Researcher: The target is dihydrofolate reductase: MKMIAAVGRNYEIGRGNELPWRCPSELKLFRELTTNATVVMGRKTMESLKRPLPERHNVVLTRSSGFMPNGFYPATMDDVMQLDSPVWVIGGAQIYSLFLPHVEELWLSHMGVDVPDSDAHFPRQMMRNLGFFPVLTAHTQRVTEDEPGFQQIVYRRW

The starting nanobody is: QVQLVESGGGLVQAGGSLTLSCVASGRTESIVNMGWFRQAPGKEREFVAAIVLSSGLTNYADSVKGRFTISRDDAKNTVYLQMNSLKPEETAVYYCAALTVTIRGVIATFDEYWGQGTQVTVSS

Predicted starting complex, target first:
Amino acid sequence: MKMIAAVGRNYEIGRGNELPWRCPSELKLFRELTTNATVVMGRKTMESLKRPLPERHNVVLTRSSGFMPNGFYPATMDDVMQLDSPVWVIGGAQIYSLFLPHVEELWLSHMGVDVPDSDAHFPRQMMRNLGFFPVLTAHTQRVTEDEPGFQQIVYRRW
Amino acid sequence: QVQLVESGGGLVQAGGSLTLSCVASGRTESIVNMGWFRQAPGKEREFVAAIVLSSGLTNYADSVKGRFTISRDDAKNTVYLQMNSLKPEETAVYYCAALTVTIRGVIATFDEYWGQGTQVTVSS
């Protein structure tokens, strides 16, 4: 099981149920990494999507029997733990905290932005306490007029 | 494709020092990270220390921070663990581990390799 997130300088991941930046280049990396995989998300992340992510099995962690839009598949924790690889946990904050103990490989895009009014953060202290350790810089992009710069780092724990 | 051989274990009195060595052989160019783990009898294996070979960045378990130092000699494909101020509860088998990477486009595949272990015994 793997996890992927993009974070601001203070590990910000959201503001008002939206990404606090626009970076098509980072979204392209996300798509390339997660294509032909199962993606696991919370309800808030599902609601921020207009439609299921194409070419992926879109699984939503919920115990609710309520409406589920077409192309999203409800699952319990037990269901998720039985999914066939590859599986990517894609957020949000509560889902990251819940699954981080079960993840061996964490991909973080460190965006060169601050979000002082952020209302959601990646659980960096839990990440540190679980012994996640940077092992690879997978991608580096300098800031441009159109996009923030970022560094994508792979963390593993043993 | 990677072999790890630990050495330097033995018997030491509490408060003493010991240096462990781990020599890597085989496809060592693919190694990105090396580290030390330990397992006491009846306990689960626990993380001790690790080093990123490209940057020299180190990480330590809280229980050993300030007393243990991980270092490397790239010319010898060797990683060292300097253990100072040893405590009886640090008696364990110490394992060297290596993490390798294969990169294809944006995809990274990681493999783990483990040594046979070396016994460290800290007497009161």

Modeller: Every structure and binding effect here is computed by a predictive model, not measured.

Researcher: Numbering each chain sequentially, what does the binder swap F110Y do?

Modeller: It ranks lower, so the starting design remains the reference. F110, in CDR3, nestles among target residues E105, V135, L136, V154 and R156. Tyrosine leaves the binder without a reliable placement, perhaps because this site cannot accommodate the added hydroxyl.

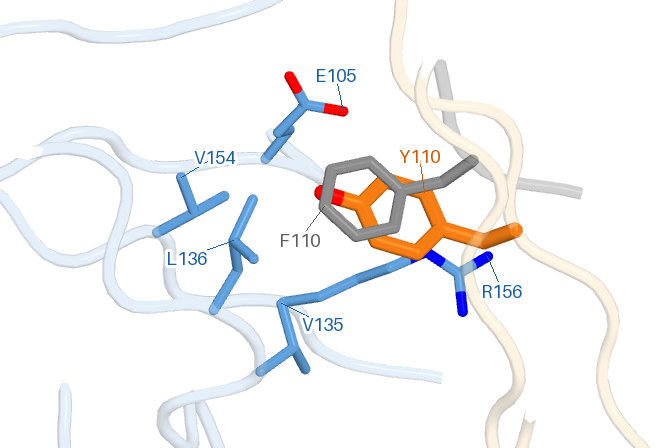
F110Y is shown with target E105, V135, L136, V154 and R156, with the old side chain gray, the new one orange and target residues blue. Dashes in these pictures mark polar contacts in a single prediction; only those that persist from model to model count as bonds in the text.

Researcher: And E112K, also in CDR3?

Modeller: This is predicted to improve binding and becomes the reference. Glutamate forms a salt bridge with target R156, whereas lysine bridges to target E104 and rests against W158. These gains apparently outweigh having a positive charge near R156.

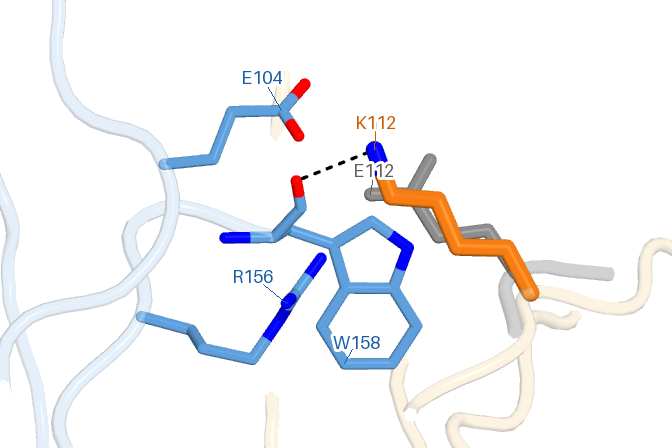
E112K is shown with target E104, R156 and W158.

Researcher: What about N33L in CDR1?

Modeller: It ranks higher and is carried forward. Both side chains contact target F133, V135 and W158, but leucine probably suits this hydrophobic patch better than a polar amide does. Meanwhile, binder L99 loses contact with V135.

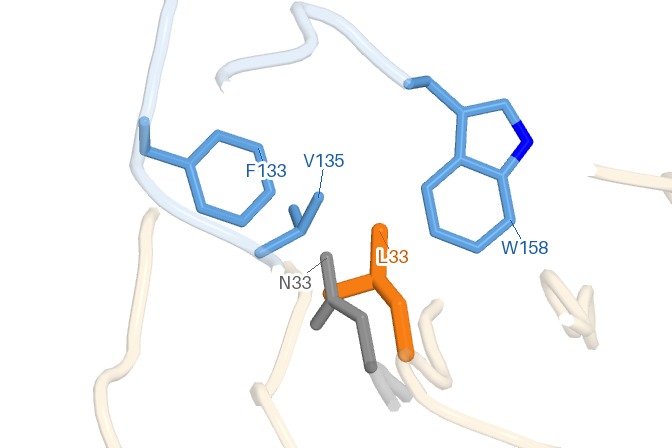
N33L appears beside target F133, V135 and W158.

Researcher: How does V101L in CDR3 fare?

Modeller: It ranks far worse, so valine stays. Valine only grazes target L136, and the leucine variant cannot be placed with confidence. That slight contact does not explain so large a drop.

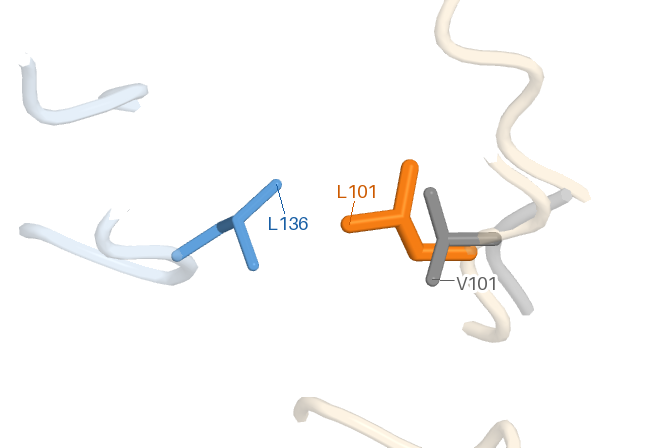
V101L is shown with target L136.

Researcher: What happens with L33K on the binder?

Modeller: It is predicted to bind far worse and is dropped. Lysine keeps leucine's contact with target W158 but loses F133 and V135, and binder A50 also leaves F133. Burying a charge in this nonpolar patch is probably costly.

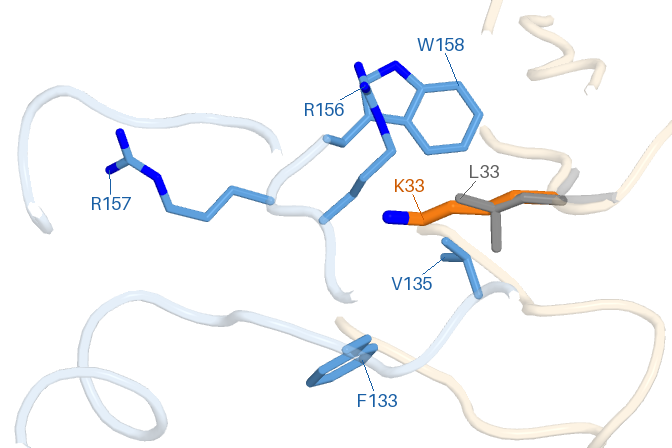
L33K appears with target F133, V135, R156, R157 and W158.

Researcher: And V106T in CDR3?

Modeller: That ranks far lower than the reference. Valine lies against the target's helical L29, E32 and L33, plus H139; threonine retains only E32 and L33. Binder L33 and A50 also lose target F133, and binder K112 loses its salt bridge. The side chains are similar in size, which points to polarity as the problem.

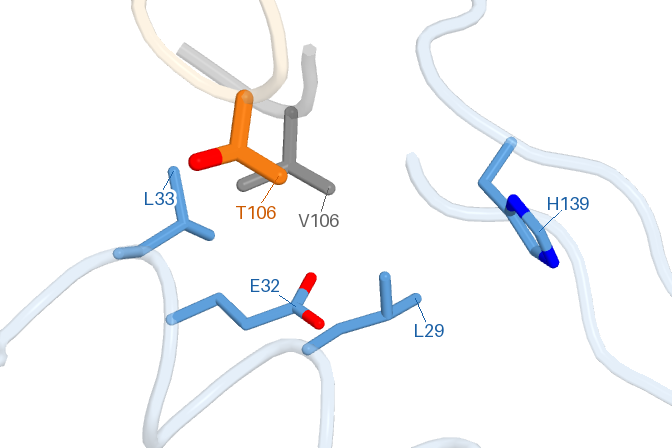
V106T is shown with target L29, E32, L33 and H139.

Researcher: What does G35T/A97L do, across CDR1 and CDR3?

Modeller: The pair is predicted to impair binding, and neither is kept. G35 skims target W158 and A97 sits against it, but neither replacement holds a steady target contact. W158 also loses binder F37 and K112 while gaining F47. Crowding is plausible, though this step cannot separate the swaps.

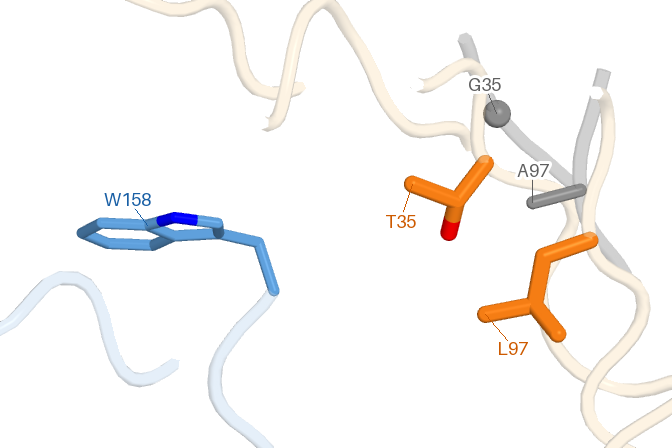
G35T/A97L appears with target W158.

Researcher: How about A98D in CDR3?

Modeller: It is predicted to be very harmful, so alanine stays. A98 only brushes target W158, and aspartate yields no dependable binding geometry. The charge might disturb the loop's base, but the contacts do not settle this.

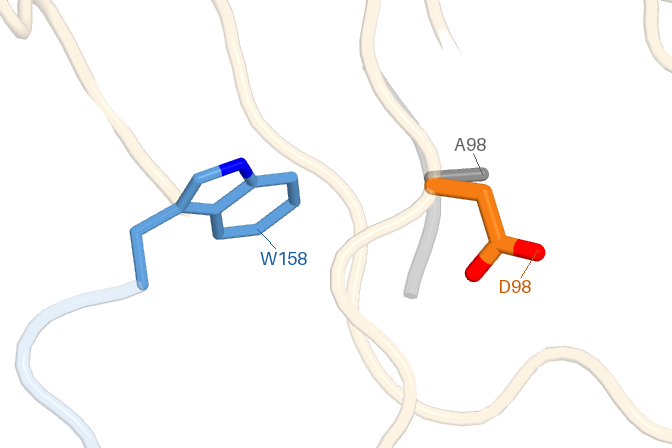
A98D is shown with target W158, the variant laid onto the reference pose.

Researcher: And its neighbour, L99P?

Modeller: This ranks far worse and is discarded. Leucine leans on target R156, while the proline variant has no trustworthy placement. Proline restricts the backbone and removes its amide hydrogen, which could distort CDR3.

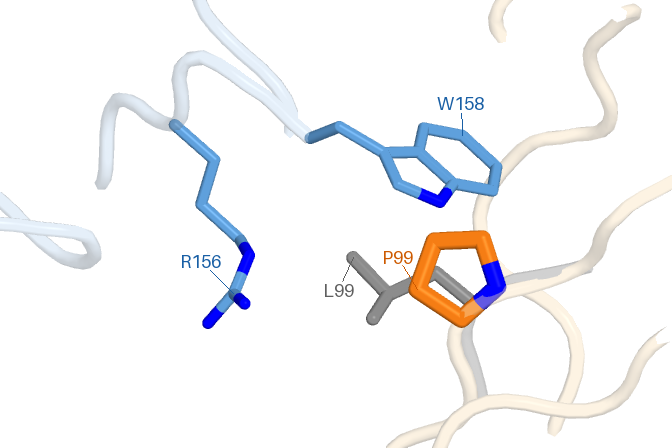
L99P is shown with target R156 and W158, the variant laid onto the reference pose.

Researcher: What comes of L57V in CDR2?

Modeller: It is predicted to be harmless, ranking about the same, and the reference keeps leucine. Leucine contacts target P134, whereas the shorter valine just reaches F133. The P134 contact therefore seems to contribute little.

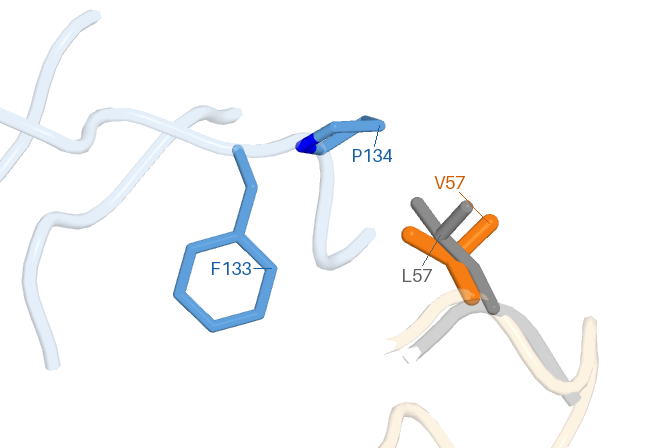
L57V appears beside target F133 and P134.

Researcher: What does A97T do on its own?

Modeller: It ranks lower and is set aside. Threonine still meets target W158, and binder F47 joins it there. However, binder N59 loses target F133, binder V106 loses target H139, and binder K112's salt bridge breaks. A larger residue here may nudge the wider interface out of alignment.

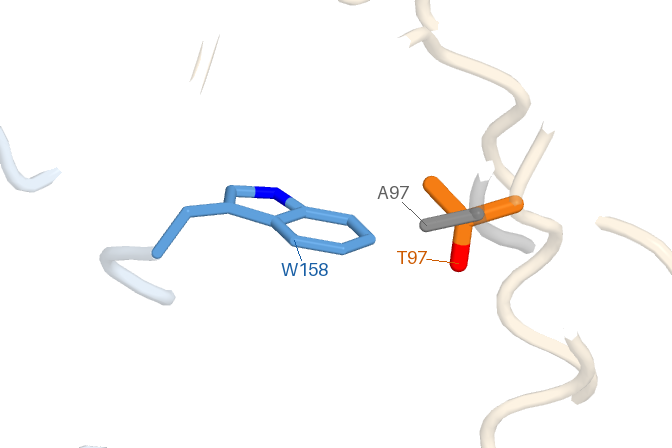
A97T is shown with target W158.

Researcher: And A50Y/V101N, in CDR2 and CDR3?

Modeller: Together they are predicted to bind far worse, so neither is retained. A50 contacts target F133 and W158; tyrosine keeps F133 and hydrogen-bonds to the F132 backbone. N101 loses valine's faint touch on target L136. The binder shifts, with its N59 and D62 engaging target R128, while its V52 and L57 leave the target's F133–V135 strand. The new polar contacts apparently fail to compensate, and either swap could be responsible.

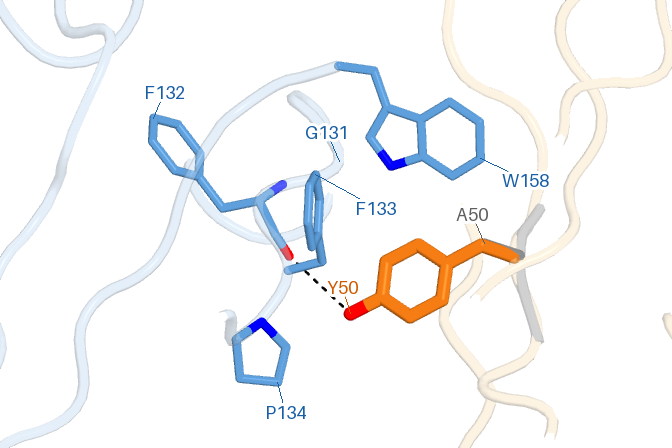
A50Y is shown with target G131, F132, F133, P134 and W158, the old binder laid onto the new pose.

Researcher: How does A108L in CDR3 fare?

Modeller: It ranks far lower, leaving the reference unchanged. Alanine touches target W107, and leucine additionally reaches L136 and V154. Yet binder F110 loses V154, and binder V52 and V106 lose target V135 and H139, respectively. Leucine may be competing for the space F110 uses.

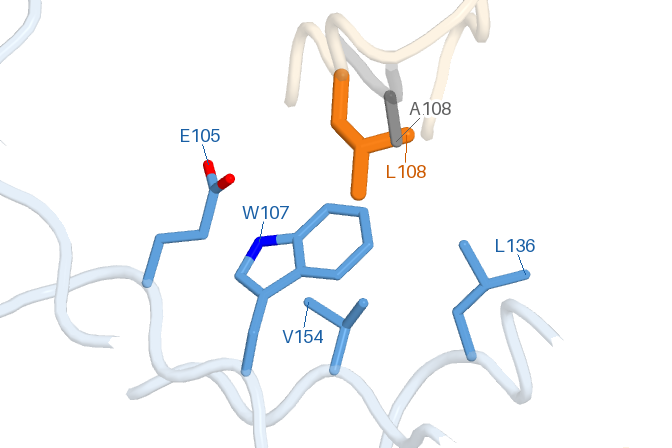
A108L appears with target E105, W107, L136 and V154.

Researcher: What about M34L/I107F, in CDR1 and CDR3?

Modeller: This pair ranks better and becomes the reference. Binder I107 hardly reaches target L33, whereas phenylalanine settles against it. Binder M34 grazes target W158, and leucine makes no lasting target contact. Binder L99 gains W158, while binder V52 loses target V135. Better cover of the target helix is a plausible cause, but neither swap is tested alone.

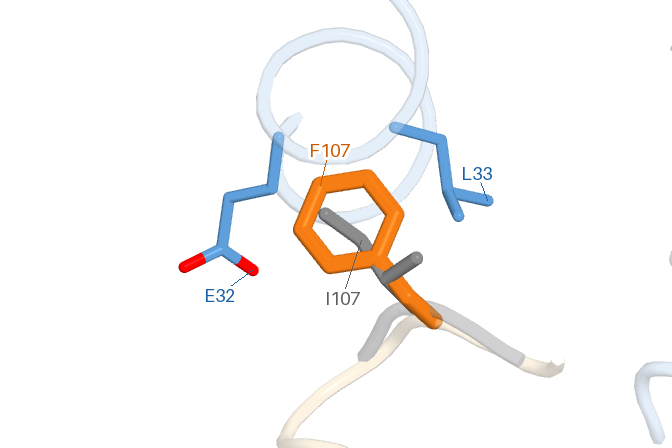
I107F is shown with target E32 and L33.

Researcher: And L57E/F110Y, in CDR2 and CDR3?

Modeller: The combination is predicted to impair binding greatly and is dropped. In the reference, L57 meets target P134 and F110 occupies its site around target V135, L136 and V154; the variant has no reliable placement. F110Y already ranks lower alone in an earlier design, so it probably contributes, while glutamate's share is unknown.

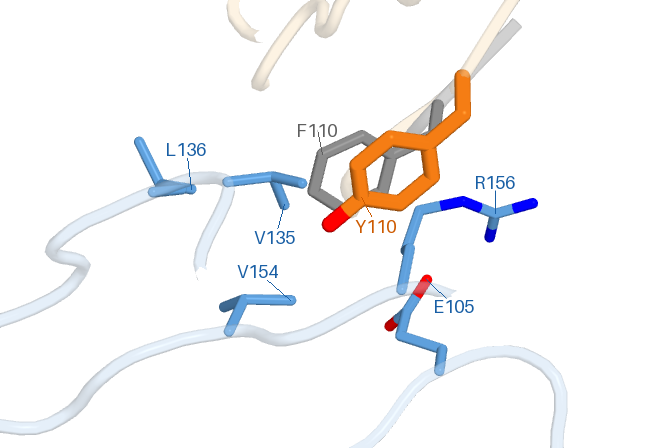
F110Y appears with target E105, V135, L136, V154 and R156.

Researcher: Which design is best overall?

Modeller: The one carrying N33L/M34L/I107F/E112K. It ranks far higher than the start, and its interface is predicted with confidence. Its sequence is: QVQLVESGGGLVQAGGSLTLSCVASGRTESIVLLGWFRQAPGKEREFVAAIVLSSGLTNYADSVKGRFTISRDDAKNTVYLQMNSLKPEETAVYYCAALTVTIRGVFATFDKYWGQGTQVTVSS

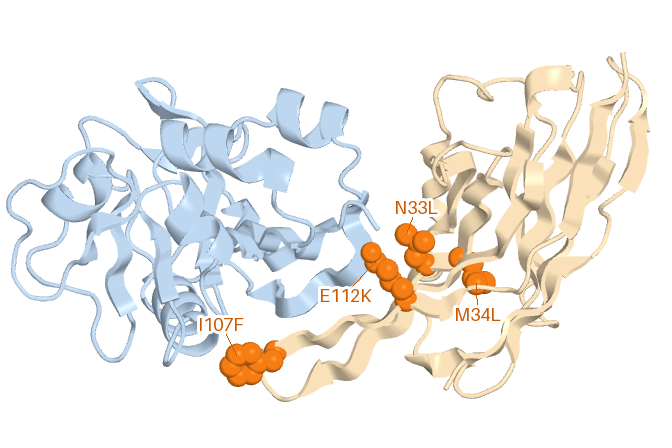
The final complex shows the target in pale blue, the binder in pale orange and the side chains changed by N33L/M34L/I107F/E112K as orange spheres.

Researcher: What does this target want from a binder?

Modeller: The predictions favor closely fitted, mostly nonpolar side chains. Target F133 is covered by binder L33, A50, V52 and N59, and target W158 by binder L33, F37, A97, L99, K112 and W114. At binder position 33, leucine is preferred to asparagine or lysine.

In CDR3, they favor phenylalanine at 110, against target V135, L136 and V154. The target helix bearing L29, E32 and L33 suits hydrophobic valine at binder position 106 and possibly phenylalanine at 107, which is supported only alongside M34L. Charge is favored at binder position 112, where lysine reaches target E104.

They argue against adding a hydroxyl at binder positions 106 or 110, enlarging the alanines at 97 or 108, and placing aspartate at 98, proline at 99 or leucine at 101. Position 57 tolerates the smaller valine. Extra contacts are not enough: those that come with a shifted pose or displaced neighbours can leave a design predicted to bind far worse.